Mutations in a minibinder against an ABM domain-containing protein

A threonine, touched by three side chains of the starting minibinder, marks the site on the target, an ABM domain-containing protein from a Dehalococcoidia bacterium. Around it lie helices rich in alanine and acidic residues, beside a patch of strand. All structures and binding effects here come from computation, not experiment.

Target sequence: MGRRIGDEIAMITLNMRLTAKPGCEEELNSAIRDKWMKAMAKQPGFIRGVMLKPYEGDAAAKVGLPEQEFTVEVVSFWESEERRAAWATSDIHAEVIAYVNDAILPETGKKAVMFTIEERWEASS

Starting binder: MSEERKERIELAKVVGKLYRRYVLGDTSEFPEEEAERLGLPPIDSPEGRKLKKILRKAMELLGMP

This is the structural model for those sequences.
């Protein structure tokens, strides 16, 4: 369970929405799975990563949710921004992110936001 | 695979090292004696603060948020 205490460093997420170049969806998926996340999962301070796909358009419309126009979203969970920044500026990150960057639209294919984890609930069992 | 990709990776590594120095304040890669020898401005100088802004933009353009 994540916790905030005064001046302690807060756990964070980095949420990255990626839009593949036309015809490059499989290339992007492979770059994420085989390069980027494989390396990221070994890094100090990495907690968890999830790879999200837009919920199918027809199904989303039936439940009243807006359709999402990106290929994939990767959410990474980190013990601190310091740990994430060390990864983001590392040589190994530079090597593996290049494969992702080659598969997405230039300039508009990446949208990222960060969040502080305020509180977390787990399933009761 | 491509020569262009290799060049972008090497550029990203250099930018990452400088970012750690000027944005994160990490001098382990370039101790001040080494930085002076290389002509790198002090972190807390006007030139260093200008580099901080440039390096933030460079990381963005290189797709390394």
């Amino acid at each position: 369970m994540g916790r905030r205490i005064g001046d302690e460093i807060a756990m964070i997420t980095l949420n990255m929405r990626l839009t593949a170049k036309p015809g490059c969806e499989e290339e992007l998926n492979s770059a994420i799975r085989d390069k980027w996340m494989k390396a990221m999962a070994k890094q100090p301070g990495f907690i968890r990563g999830v790879m999200l796909k837009p919920y199918e358009g027809d199904a989303a419309a039936k439940v009243g949710l807006p359709e999402q126009e990106f290929t994939v979203e990767v959410v990474s969970f980190w013990e601190s921004e310091e740990r994430r920044a060390a990864w983001a500026t590392s040589d190994i990150h530079a090597e593996v992110i290049a494969y992702v960057n080659d598969a997405i639209l230039p300039e508009t294919g990446k949208k990222a936001v960060m969040f502080t984890i305020e509180e977390r609930w787990e399933a009761s069992s | 695979m491509s020569e262009e990709r290799k060049e972008r990776i090497e550029l990203a590594k250099v930018v990452g090292k400088l970012y750690r120095r000027y944005v994160l304040g990490d001098t382990s890669e370039f101790p001040e004696e080494e930085a002076e020898r290389l002509g790198l401005p002090p972190i807390d100088s006007p030139e260093g603060r200008k580099l901080k802004k440039i390096l933030r933009k460079a990381m963005e353009l290189l797709g390394m948020p």

Mutations are always in the binder. Met16 and all residues numbered above 65 belong to the target. Each candidate is made from, and compared with, the best design so far.

Candidate 1. G63Q and P65F alter the binder's tail. The Gly63 backbone hydrogen-bonds to target Lys110, while Pro65 rests on Met16, Lys110 and Ala112 and makes a backbone bond to Arg84. If we introduce both, the prediction is tighter binding, and they are carried forward. Gln63 adds packing on Lys110 and a backbone bond to Asn101. Phe65 covers the same strand patch as proline, its backbone now bonding to Lys110. Larger side chains may fill this surface better, outweighing contacts lost by Leu62 and Met64.

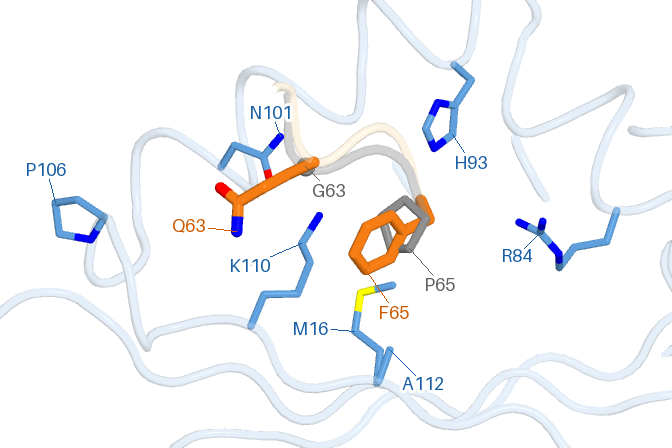
P65F and G63Q near target Met16, Asn101, Lys110 and Ala112, with old side chains gray, new ones orange and target residues blue. These views use one predicted model apiece and draw its polar contacts as dashes; the text counts only contacts that most of the models share.

Candidate 2. G16K replaces a first-helix glycine that grazes target Thr89, and M64Q a tail methionine that brushes Ala88 and His93. This form is predicted to grip about as tightly, so it is not adopted. Lys16 lies across Thr89, Ser90 and Ala94 and hydrogen-bonds to His93 and the Ala88 backbone, while Gln64 touches only lightly. Losing Leu24's packing on Ala85 and Phe65's backbone bond may offset the gains.

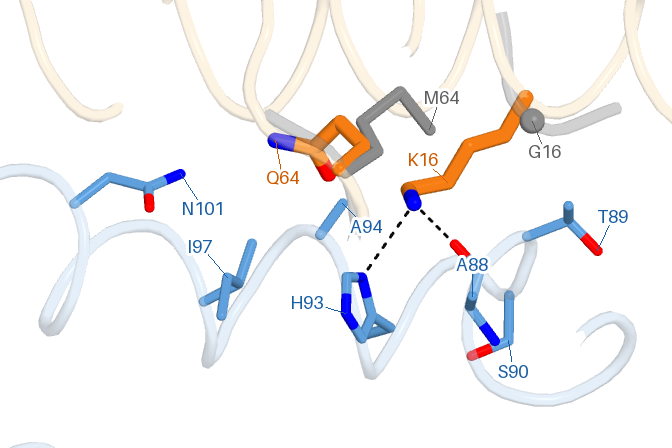
G16K and M64Q near target Ala88, Thr89, His93 and Ala94.

Candidate 3. R8V removes a first-helix arginine paired with target Asp102. M59D and L62F change third-helix residues that skim Thr89 and Asn101, respectively. The short version: likely much worse binding. None of the new residues keeps a steady target contact, and Gln63 loses its bond to Asn101. The missing salt bridge and an added negative charge near an acidic site are both plausible causes.

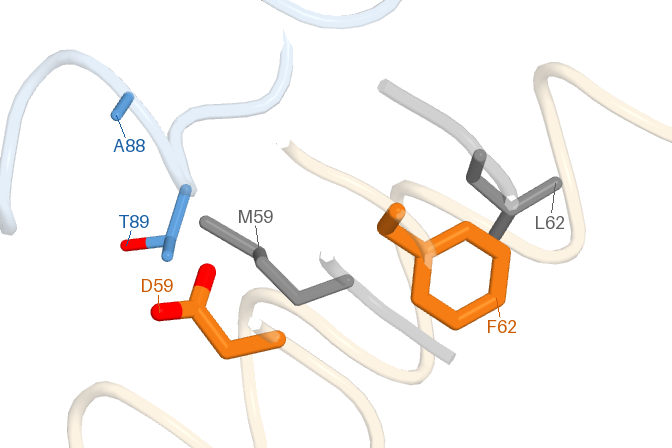
M59D and L62F near target Ala88 and Thr89.

Candidate 4. R5Y, I9N and K13G run along the first helix. Arg5 lies against target Ala98 and Tyr99 and pairs with Asp102, Ile9 covers Ala94, Glu95 and Ala98, and Lys13 leans on Asp91 and pairs with Glu95. What happens to predicted binding is that it falls sharply. No reliable bound arrangement emerges, probably because two positive charges and a nonpolar contact go together.

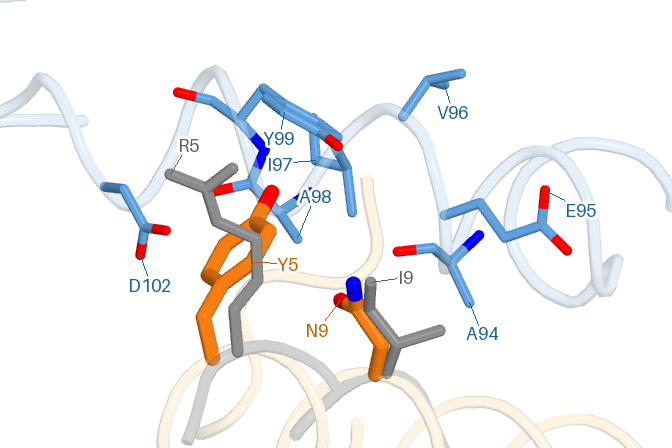
R5Y and I9N, overlaid on the earlier pose, near target Glu95, Ala98, Tyr99 and Asp102.

Candidate 5. G16T changes the glycine beside target Thr89, and Q63E the glutamine that rests on Lys110 and bonds through its backbone to Asn101 and Lys110. With these introduced, we expect far looser binding. Thr16 meets Thr89 and Ser90, and Glu63 keeps the backbone bonds but not the packing. Arg20 gains a salt bridge to Asp91, but Glu29 approaches that same aspartate, and Arg5, Ile9 and Leu24 each lose an alanine contact. The binder may sit less snugly overall.

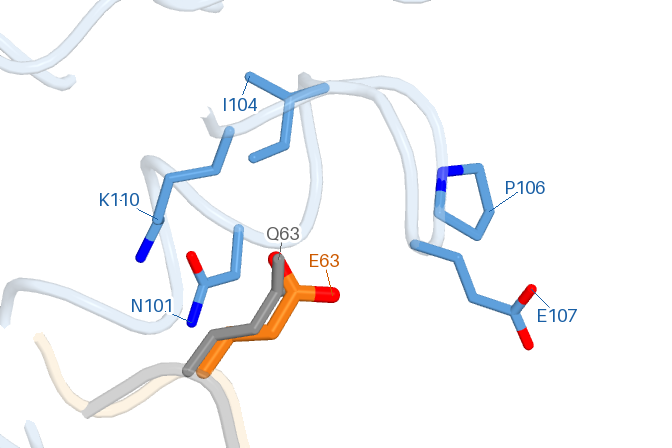
Q63E near target Asn101, Glu107 and Lys110.

Candidate 6. R8F, A12P, K13G and R20H all fall in the first helix. Arg8 and Lys13 pair with target Asp102 and Glu95, Ala12 grazes Ala94, and Arg20 packs against Thr89 and bonds to its backbone. This form is modelled as gripping far less tightly, and it cannot be placed with confidence. Adjacent proline and glycine probably destabilize the helix, on top of the lost charges.

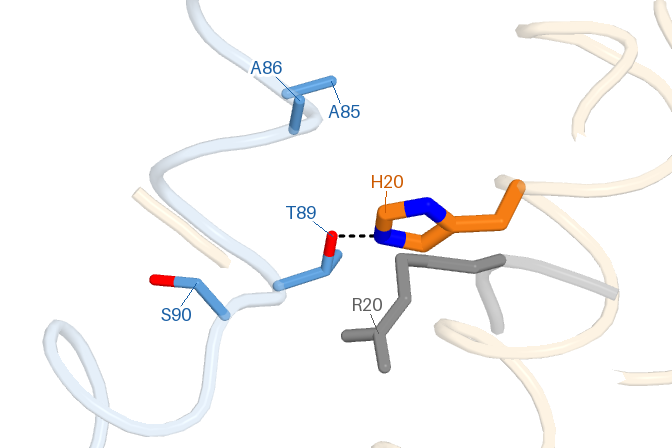
R20H near target Ala85, Ala86, Thr89 and Ser90.

Candidate 7. R5Y, Y19H, R20L and Q63E span the interface. Arg5 pairs with target Asp102, Tyr19 and Arg20 both contact Thr89, and Gln63 holds Asn101 and Lys110. In short, binding is likely much worse. The complex is too uncertain to assign contacts, though leucine cannot supply arginine's side-chain hydrogen bond, and the binder loses positive charge.

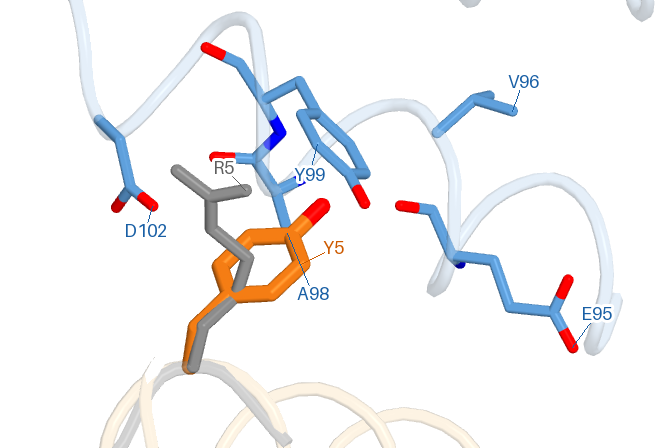
R5Y, overlaid on the earlier pose, near target Ala98, Tyr99 and Asp102.

Candidate 8. G16K and M64Q, at positions that only brush the target, return with L24R, which replaces a first-helix leucine resting on Ala85. Predicted binding goes up, and all three are carried forward. Lys16 makes the same contacts as in candidate 2, Arg24 reaches both Ala85 and Thr89, and Arg20 pairs with Asp91, although Gln63 stops packing on Lys110. Only L24R separates this design from candidate 2, so it accounts for the gain in this background. Arginine plausibly preserves nonpolar packing while adding charge that suits an acidic surface.

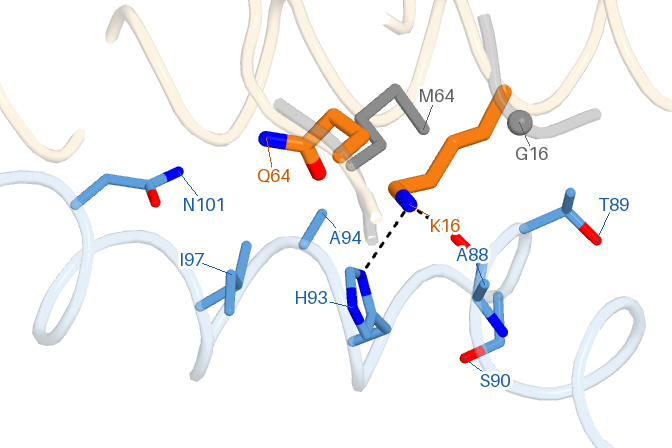
G16K and M64Q beside target Ala88, Thr89, Ser90 and His93.

Candidate 9. R5Y and K13Q replace partners of target Asp102 and Glu95, and Q63L changes the residue whose backbone bonds to Asn101 and Lys110. If we introduce them, the model gives much looser binding. No dependable pose is found, perhaps because neither tyrosine nor glutamine can form a salt bridge.

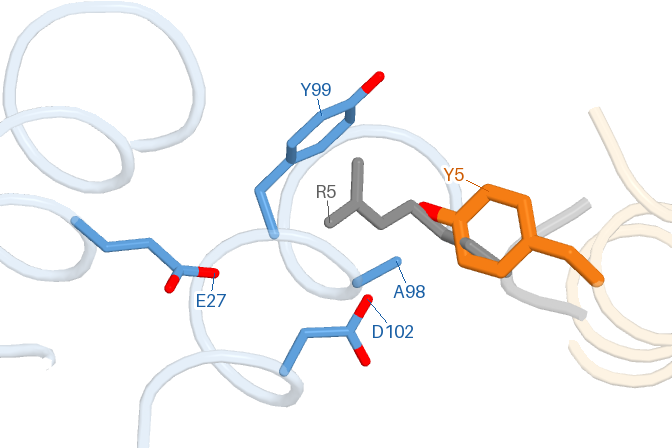
R5Y, overlaid on the earlier pose, near target Glu27, Ala98, Tyr99 and Asp102.

Candidate 10. I9F, R20H and Q63N act at separate points. Ile9 sits on target Glu95 and Ala98, Arg20 engages Thr89 and Asp91, and Gln63 bonds to Asn101 and Lys110. The resulting form is expected to grip far less tightly, and its placement is uncertain. Phenylalanine may crowd the target helix, while the shorter, mostly neutral histidine is a poor partner for Asp91.

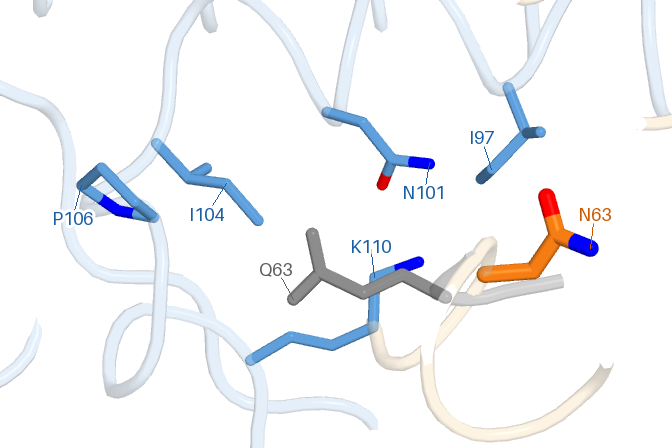
Q63N, overlaid on the earlier pose, near target Asn101, Ile104 and Lys110.

Candidate 11. R5K, I9L, A12V and K13R preserve charge and polarity along the first helix. Arg5 and Lys13 combine salt bridges with packing, Ile9 covers target Glu95 and Ala98, and Ala12 skims Ala94. The short version: likely much worse binding. Lys5 and Arg13 keep the bridges to Asp102 and Glu95 but lose the packing. Leu9 trades Ala98 for Ala94, which Val12 also meets, and Phe65 loses its backbone bond. Shape appears to matter here as well as charge.

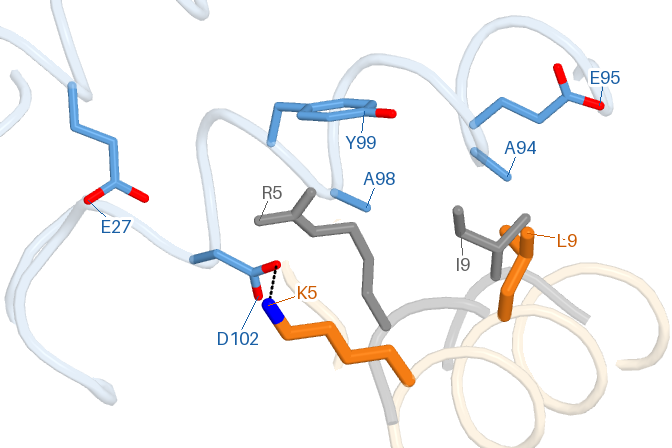
R5K and I9L near target Ala94, Glu95, Ala98, Tyr99 and Asp102.

Candidate 12. K6R and R21A in the first helix join G48A and E60S in the third. None of the original residues contacts the target steadily. What happens to computed binding is that it rises, and all four are carried forward. Arg6 forms a salt bridge with Glu95, while the other three stay clear of the target. That bridge may help, as may alanine's helix preference at position 48, but their effects cannot be separated. The gain comes despite Glu10 nearing Glu95, Glu29 nearing Asp91, and Phe65 losing its backbone bond.

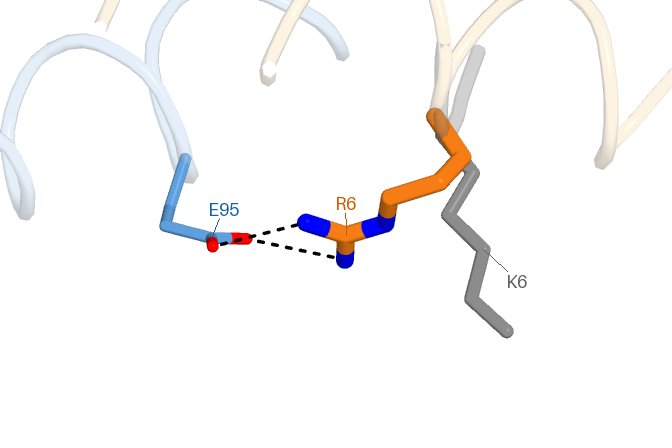
K6R near target Glu95.

Candidate 13. R5P, Y19D, Q64M and F65M touch both ends of the binder. Arg5 engages target Ala98, Tyr99 and Asp102, Tyr19 rests on Thr89, Gln64 makes glancing contacts, and Phe65 covers the strand patch. With these introduced, we expect much looser binding. No clear pose results. Proline removes a salt bridge and may disturb the helix, and aspartate puts negative charge where a ring had packed.

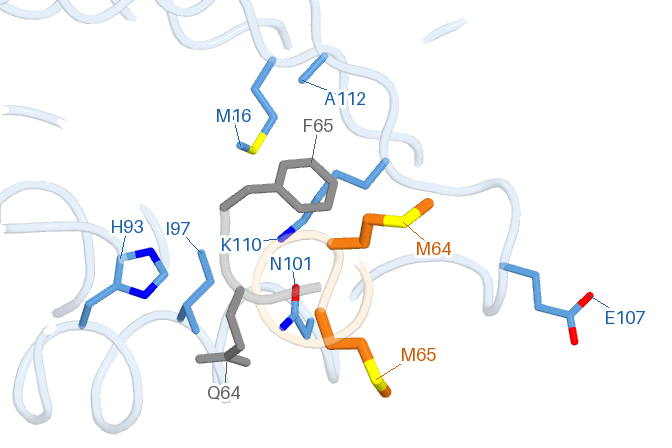
Q64M and F65M, overlaid on the earlier pose, near target Met16, His93, Lys110 and Ala112.

Candidate 14. R6Q, I9G, A12Y and Q63S come together. Arg6 pairs with target Glu95, Ile9 covers Ala94, Glu95 and Ala98, Ala12 grazes Ala94, and Gln63 lies against Asn101 and Lys110. This form is predicted to grip far less tightly, with no trustworthy placement. Glycine may leave a gap where isoleucine sat, while tyrosine may be too bulky for position 12.

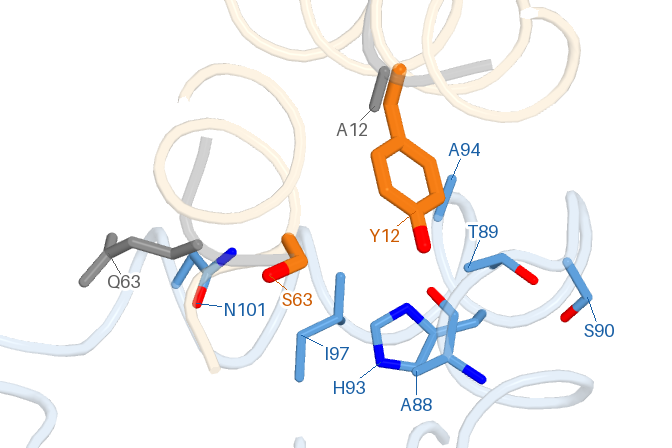
Q63S and A12Y, overlaid on the earlier pose, near target His93, Ala94, Ile97 and Asn101.

Candidate 15. K16A shortens the lysine that spans target Thr89, Ser90 and Ala94 and bonds to Ala88 and His93. Q64Y enlarges a lightly touching tail residue. In brief, binding is likely much worse. Tyr64 packs against His93, Ala94 and Ile97, but Ala16 only skims Thr89. Ile9 leaves Ala94, Phe65 leaves Ala112, and Arg24 loses a salt bridge with Glu82. The new ring apparently cannot make up for the lysine and may itself displace the binder.

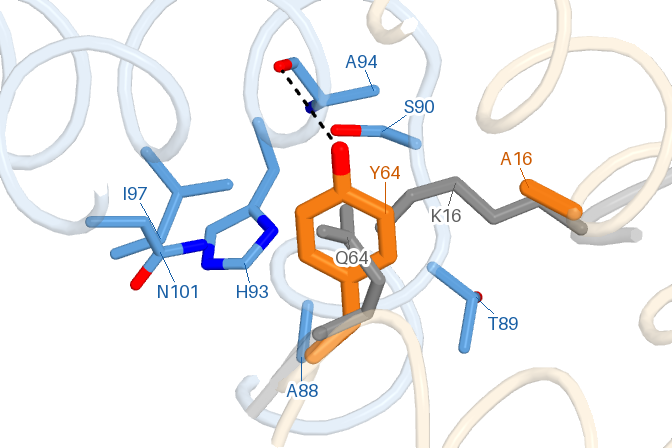
K16A and Q64Y near target Ala88, Thr89, His93, Ala94 and Ile97.

Candidate 16. R8L, Y19F and R24F change the first helix. Arg8 pairs with target Asp102, Tyr19 rests on Thr89, and Arg24 pairs with Glu82 while packing on Ala85 and Thr89. Predicted binding goes down steeply, and the pose is unresolved. Exchanging two salt bridges for nonpolar side chains seems a likelier cause than the missing tyrosine hydroxyl.

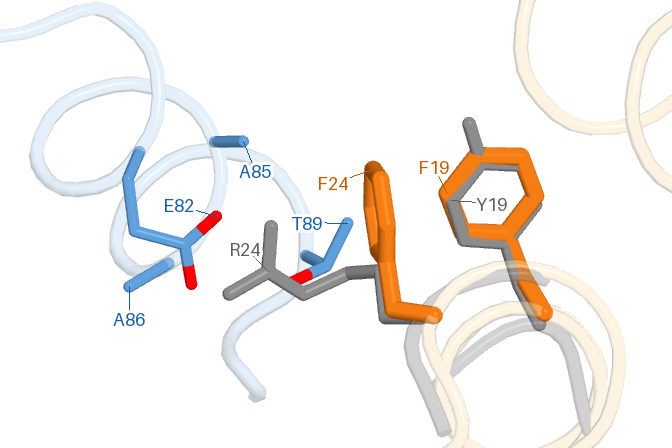
R24F and Y19F, overlaid on the earlier pose, near target Glu82, Ala85 and Thr89.

The best design overall is candidate 12, which accumulates K6R, G16K, R21A, L24R, G48A, E60S, G63Q, M64Q and P65F. It is predicted to bind far better than the start, with a confidently modelled interface.

Final binder: MSEERRERIELAKVVKKLYRAYVRGDTSEFPEEEAERLGLPPIDSPEARKLKKILRKAMSLLQQF

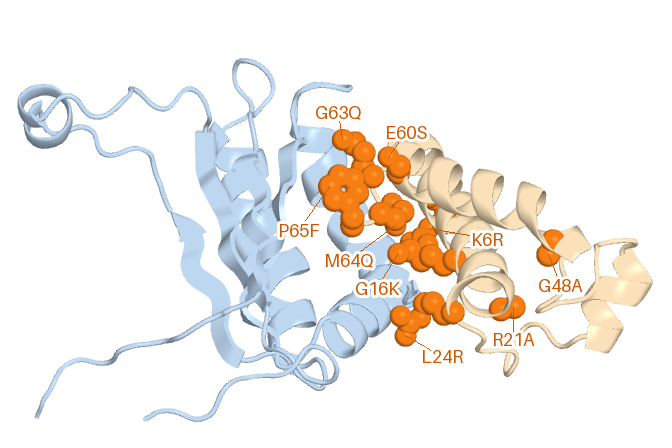
The whole final complex, with the target pale blue, the binder pale orange and side chains that differ from the start as orange spheres.

The predictions favor a helix of long, positive side chains matched to the target's acids: binder Arg5 and Arg8 to Asp102, Arg6 and Lys13 to Glu95, Arg20 to Asp91, and Arg24 to Glu82. Several also pack against the surface, so charge alone seems insufficient. Between them, the favored designs keep a branched, nonpolar Ile9 over target Ala94 and Ala98 and a small Ala12. Binder Lys16, Tyr19, Arg20, Arg24 and Met59 surround target Thr89, with Lys16 and Arg20 donating hydrogen bonds to the target backbone. In the tail, Gln63 lies along target Asn101 and Lys110, and aromatic Phe65 covers Met16 and Ala112.

The predictions disfavor removing the interface's positive charges, adding acidic residues there, putting proline or glycine into the contact helix, and enlarging position 12. Every candidate altering Arg5, Arg8, Ile9, Lys13 or Arg20 fares much worse in the models, but always alongside other mutations, so the evidence supports this set of contacts more firmly than any single member.